The target is an ABM domain-containing protein from Actinomycetota.

Target sequence: MHAVVARSTINDFERGRQYLREKGIPSISQAPGFVAAQWVRLDEKTGTSMLTFESEEAANAAAEMLRTNPPAGDAVTINSIEVGEVVERV

Starting antibody Fv, numbered sequentially along each chain: VH: EVQLVQSGAEVKKPGESLKISCKASGYDFTAYIIGWVRQMPGKGLEWMGIIFPGVSVTRYSPSFQGQVTISADKSISTAYLQWSSLKASDTAMYYCARLDFLSGSGDYWGQGTLVTVSS VL: DIQMTQSPSSLSASVGDRVTITCQASQDIGISLNWYQQKPGKAPKLLIYDSTKLQTGVPSRFSGSGSGTDFTLTISSLQPEDIATYYCQQGLNLYSMTFGQGTKVEIK

All structures and binding outcomes here come from computation, not measurement.

## Heavy-chain Tyr32

The first mutant has phenylalanine in place of heavy-chain Tyr32, in CDR-H1, and predicted affinity holds about steady. Tyrosine rests against the target's Thr68 and Asn69 and hydrogen-bonds to Asn69. Phenylalanine loses the bond but still touches both residues, suggesting that the hydroxyl adds little. The starting design remains the parent, the best design so far.

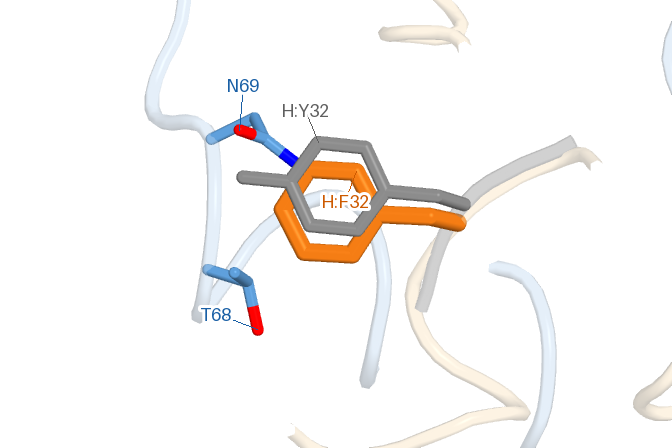
Phenylalanine in place of heavy-chain Tyr32 near Thr68 and Asn69, with the old side chain gray, the new one orange and target residues blue. Throughout, dashed lines are the polar contacts of just the one model drawn; the text goes by what most predictions agree on, which may be fewer bonds.

## Light-chain Ser32

Tyrosine in place of light-chain Ser32, in CDR-L1, is predicted to impair binding. Serine hydrogen-bonds to the target's Lys23. Tyrosine reaches further along that helix, touching Glu22, Lys23 and Pro26 and hydrogen-bonding to Ser27 and the backbone of Glu22 and Lys23. However, heavy-chain Leu102 and light-chain Ile31 lose their contacts with Lys23, so the ring may gain its footing at its neighbors' expense. Serine stays.

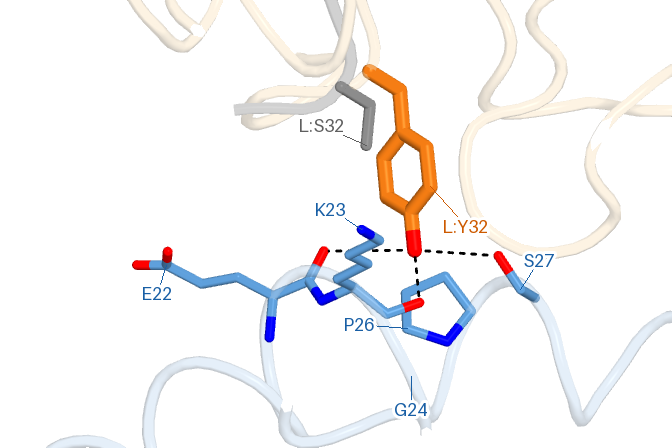
Tyrosine in place of light-chain Ser32, with target Glu22, Lys23, Gly24, Pro26 and Ser27.

## Heavy-chain Ala31 and light-chain Asp50

This mutant combines asparagine in place of heavy-chain Ala31 with tryptophan in place of light-chain Asp50, in CDR-L2. Predicted affinity falls sharply. In the parent, Ala31 lies against the target's Glu64 and Thr68, while Asp50 forms a salt bridge with target Lys23. The mutant cannot be placed reliably on the target, so its contacts are unknown. Added bulk or lost charge could be responsible, but the edits cannot be judged separately, and both are dropped.

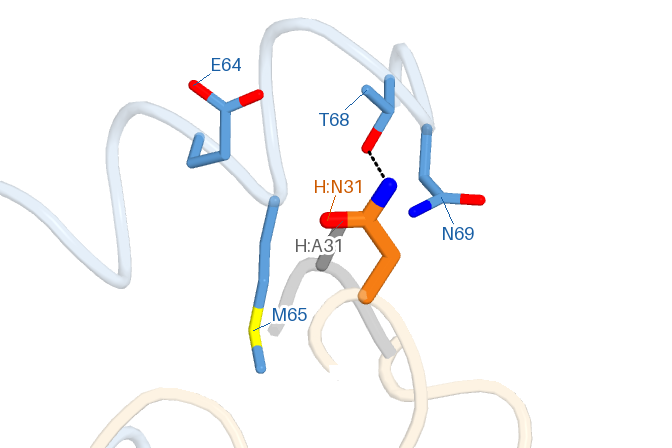
Asparagine in place of heavy-chain Ala31, with target Glu64, Met65, Thr68 and Asn69.

## Heavy-chain Ala31

Glycine in place of heavy-chain Ala31 is expected to help. Where alanine presses on the target's Glu64 and Thr68, glycine only grazes these residues, Met65 and Asn69. Nearby, heavy-chain Asp28 comes into contact with Glu64. Removing the methyl group may let CDR-H1 settle more comfortably against the helix. This mutant becomes the parent.

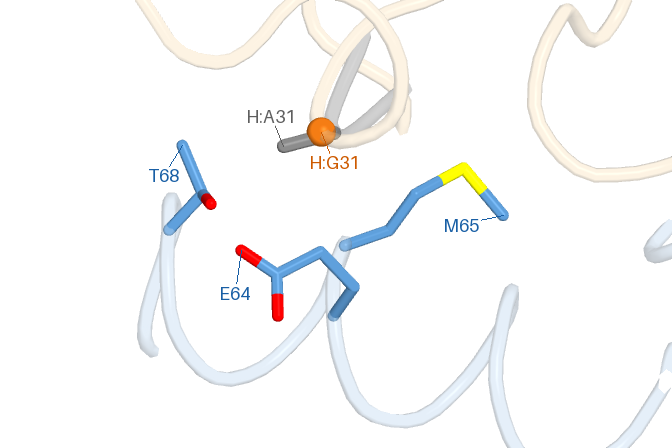
Glycine in place of heavy-chain Ala31, with target Glu64, Met65 and Thr68.

## Heavy-chain Asp100

With threonine in place of heavy-chain Asp100, in CDR-H3, predicted affinity rises. Aspartate touches and hydrogen-bonds to the target's Asn69, whereas threonine only touches it. Heavy-chain Tyr32 slips off Asn69, but heavy-chain Phe101 and Leu102 now reach target Leu66, and light-chain Lys53 meets target Ala72. A neutral residue is easier to bury than a charged one and may let the loop sit closer to this hydrophobic surface. The edit joins Gly31 in the parent.

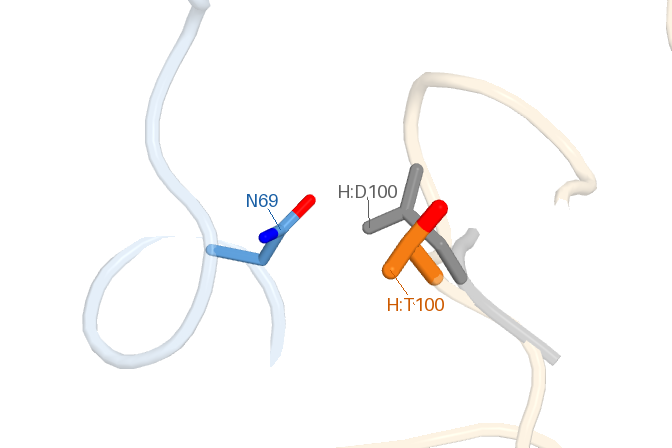
Threonine in place of heavy-chain Asp100, with target Asn69.

## Light-chain Tyr95

Serine in place of light-chain Tyr95, in CDR-L3, is computed to be roughly neutral. Tyrosine leans on the target's Gln30 and hydrogen-bonds to its backbone, while serine hardly reaches it. Heavy-chain Arg59 picks up a hydrogen bond to that backbone, which may offset the loss. The parent keeps tyrosine.

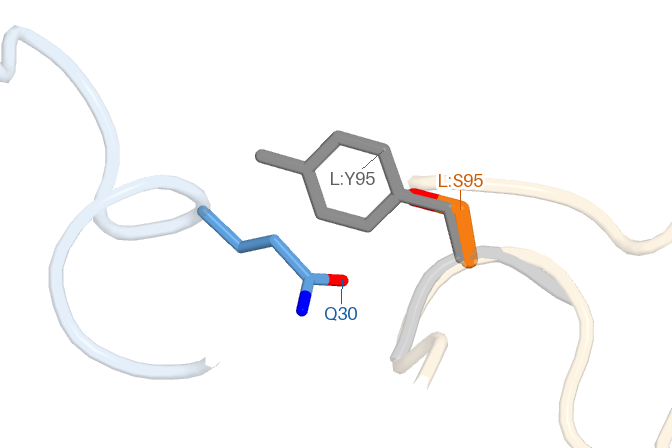
Serine in place of light-chain Tyr95, with target Gln30.

## Heavy-chain Thr30

Tyrosine in place of heavy-chain Thr30, in CDR-H1, leaves predicted binding much as it was. Both side chains only skim the target's Ala61, Glu64 and Met65, although heavy-chain Asp28 gains a contact with target Thr68. The position seems too peripheral for a ring to find a useful surface, and the edit is not kept.

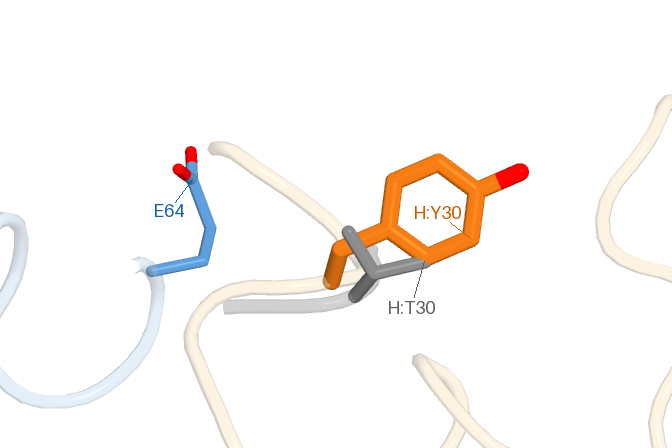
Tyrosine in place of heavy-chain Thr30, with target Glu64.

## Heavy-chain Leu102

The predicted effect of alanine in place of heavy-chain Leu102, in CDR-H3, is negative. Leucine nestles against the target's Leu66, Pro70 and Pro71, and its backbone hydrogen-bonds to target Lys23 and Ser27. Alanine retains only the Pro71 contact and the Lys23 bond. Heavy-chain Phe101 also loses target Leu66, and light-chain Lys53 loses target Ala72. A large hydrophobic side chain probably steadies the loop here, and leucine stays.

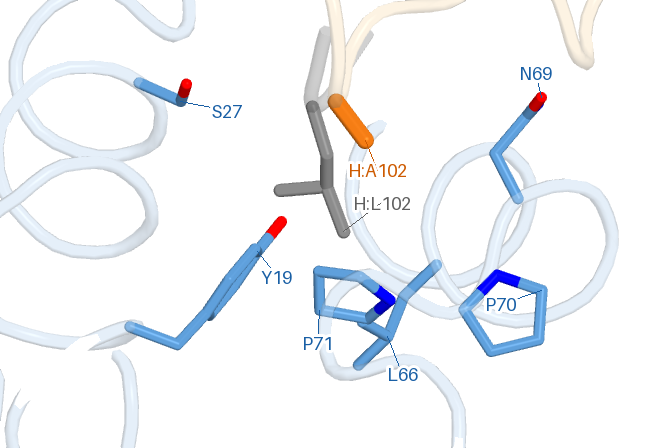
Alanine in place of heavy-chain Leu102, with target Tyr19, Ser27, Leu66, Asn69, Pro70 and Pro71.

## Light-chain Leu94

Tryptophan in place of light-chain Leu94, in CDR-L3, is expected to hurt badly. Leucine sits against the target's Gln30 and hydrogen-bonds to it through the backbone. With tryptophan, no dependable binding arrangement emerges. The indole may be too large for the space, though there are no contacts to confirm this. The parent is unchanged.

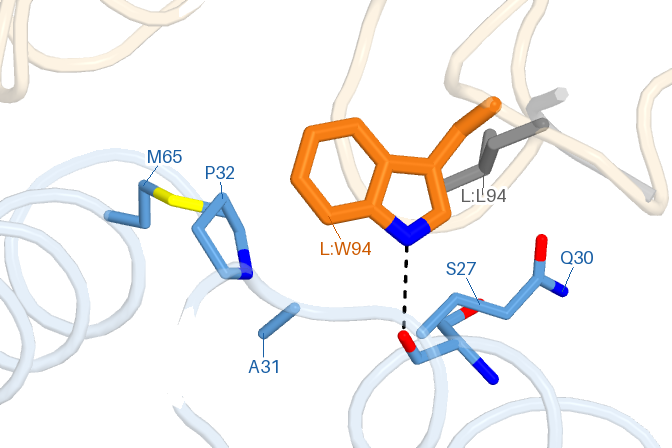
Tryptophan in place of light-chain Leu94, with target Ser27, Gln30, Ala31, Pro32 and Met65.

## Heavy-chain Phe101 and light-chain Ser32

Valine in place of heavy-chain Phe101, together with valine in place of light-chain Ser32, is computed to be strongly unfavorable. Phe101, in CDR-H3, spans the target's Ser27, Ile28, Ala31, Met65 and Leu66. Its replacement lies only against Met65, with a backbone hydrogen bond to Ser27. The light-chain valine cannot reproduce serine's hydrogen bond to target Lys23.

Heavy-chain Leu102 loses its backbone bonds too, and new bonds from heavy-chain Gly31 to target Asn69 and heavy-chain Ser103 to Lys23 apparently cannot compensate. An underfilled hydrophobic patch is a plausible cause, but either edit could contribute. Neither is kept.

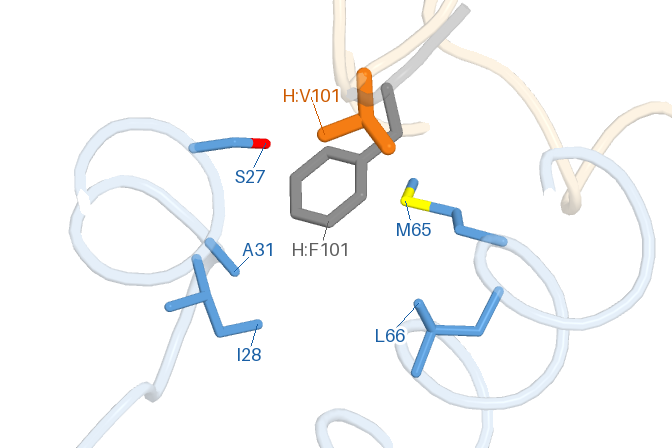
Valine in place of heavy-chain Phe101, with target Ser27, Ile28, Ala31, Met65 and Leu66.

## Light-chain Gly91

Predicted affinity scarcely moves with serine in place of light-chain Gly91, in CDR-L3. Glycine has no consistent target contact, while serine hydrogen-bonds to the target's Lys23, as does the backbone of heavy-chain Ser103. Heavy-chain Leu102 and light-chain Ile31 also reach target Ile28 and Glu22, respectively. Lys23 already has polar partners, so more may add little. Glycine stays.

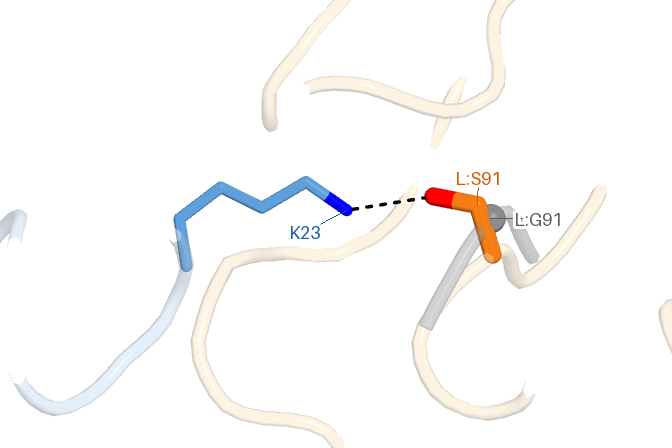
Serine in place of light-chain Gly91, with target Lys23.

## Heavy-chain Leu102 and Gly104

Isoleucine in place of heavy-chain Leu102, paired with phenylalanine in place of heavy-chain Gly104, is predicted to improve binding. Residue 102 keeps its backbone bonds but trades the target's Leu66, Pro70 and Pro71 for Tyr19, Lys23 and Ile28. Phe104 lies against target Ser27, where glycine made no lasting contact, and heavy-chain Phe101 leaves that serine.

The backbones of heavy-chain Gly31 and Phe101 now hydrogen-bond to target Asn69, which heavy-chain Tyr32 touches instead of Thr100. Light-chain Asp50 loses its salt bridge to Lys23. Better nonpolar coverage of the helix may outweigh that loss, though neither edit can be credited alone. Both enter the parent.

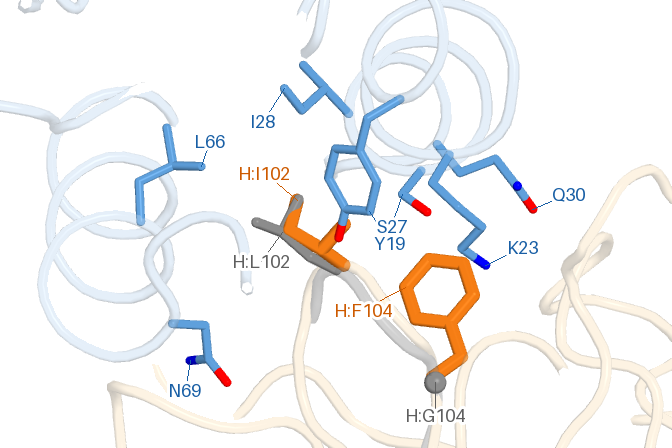
Isoleucine and phenylalanine in place of heavy-chain Leu102 and Gly104, with target Tyr19, Lys23, Ser27, Ile28, Gln30, Leu66 and Asn69.

## Light-chain Asp50

With asparagine in place of light-chain Asp50, predicted affinity falls steeply. Both residues touch the target's Lys23 without a salt bridge, so the local contacts do not explain the result. Elsewhere, heavy-chain Phe101 shifts from target Leu66 and Asn69 to Ser27, heavy-chain Ile102 trades target Ile28 for Asn69, and heavy-chain Lys74 gains a salt bridge to target Glu57. Aspartate's charge may still attract Lys23 at longer range and help position the antibody. It stays.

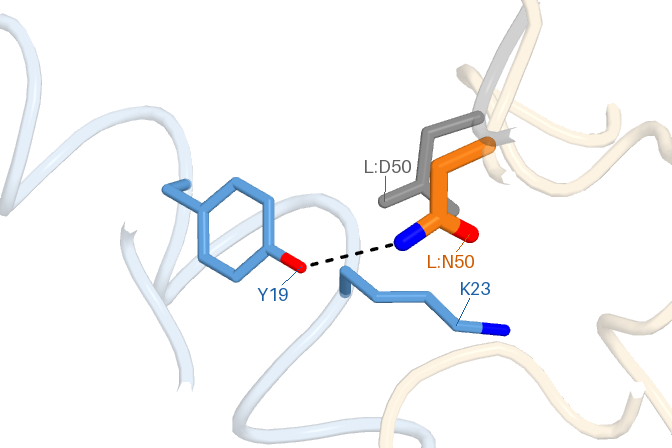
Asparagine in place of light-chain Asp50, with target Tyr19 and Lys23.

## Heavy-chain Tyr32 in the current parent

Phenylalanine in place of heavy-chain Tyr32 is tried on this parent, and the predicted effect is negligible. The ring keeps the target's Thr68 but loses Asn69. Heavy-chain Ile102 gains target Pro71, while light-chain Lys53 leaves target Ala72. The hydroxyl again seems dispensable, but with nothing gained, tyrosine remains.

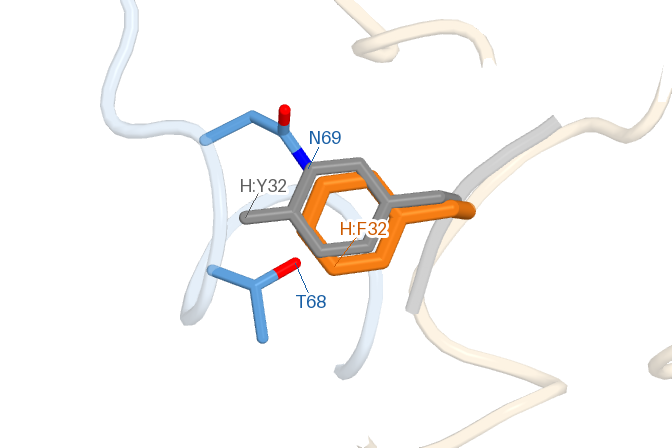
Phenylalanine in place of heavy-chain Tyr32, with target Thr68 and Asn69.

## Threonine at heavy-chain position 32

Threonine in place of heavy-chain Tyr32 is computed to be unfavorable. Tyrosine covers the target's Thr68 and Asn69, whereas threonine just brushes Met65 and Thr68. Heavy-chain Thr100 regains Asn69, but heavy-chain Gly31 and Phe101 lose their backbone bonds to it. Since phenylalanine is tolerated, the ring probably supports this corner of the interface. The edit is dropped.

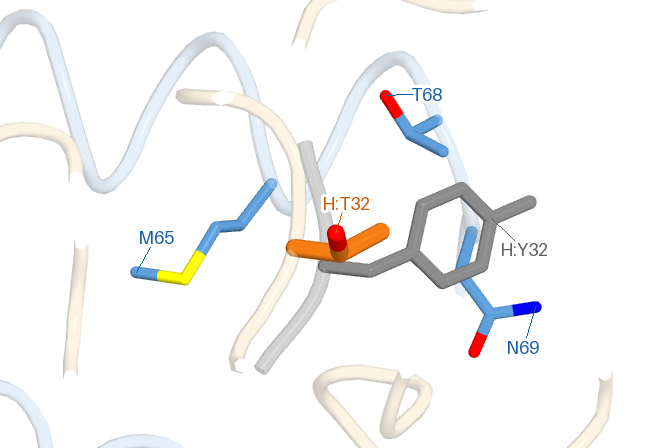
Threonine in place of heavy-chain Tyr32, with target Met65, Thr68 and Asn69.

## What the predictions favor

The best design carries heavy-chain Gly31, Thr100, Ile102 and Phe104, with the light chain unchanged. Its predicted binding is far better than the starting design's, and its interface is modelled with confidence.

Final sequence: VH: EVQLVQSGAEVKKPGESLKISCKASGYDFTGYIIGWVRQMPGKGLEWMGIIFPGVSVTRYSPSFQGQVTISADKSISTAYLQWSSLKASDTAMYYCARLTFISFSGDYWGQGTLVTVSS VL: DIQMTQSPSSLSASVGDRVTITCQASQDIGISLNWYQQKPGKAPKLLIYDSTKLQTGVPSRFSGSGSGTDFTLTISSLQPEDIATYYCQQGLNLYSMTFGQGTKVEIK

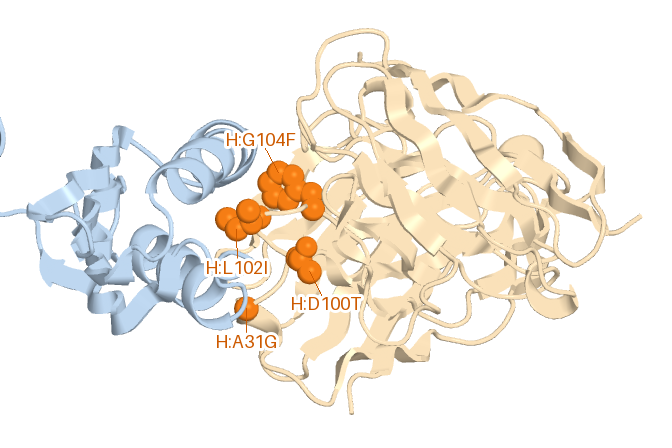
The final complex, with the target pale blue, the binder pale orange and side chains that differ from the start as orange spheres.

The predictions favor large hydrophobic side chains in CDR-H3. Heavy-chain Phe101 covers the target's Ile28, Ala31, Met65 and Leu66, while Ile102 and Phe104, tested as a pair, lie along the helix from Tyr19 to Ile28. Heavy-chain Phe52, Val55 and Val57 surround target Pro32, though they were never varied.

Near the target's Glu64 to Asn69, the favored heavy-chain residues are glycine at 31, an aromatic ring at 32 and neutral threonine at 100. Around target Lys23, the light chain does best keeping a small polar Ser32 and an acidic Asp50, and beside target Gln30 it fares much better with leucine than tryptophan at 94.

The changes to avoid are shrinking heavy-chain 32 or 102, neutralizing light-chain Asp50, and putting bulky rings at light-chain 32 or 94. Extra hydrogen bonds alone do not reliably raise predicted affinity.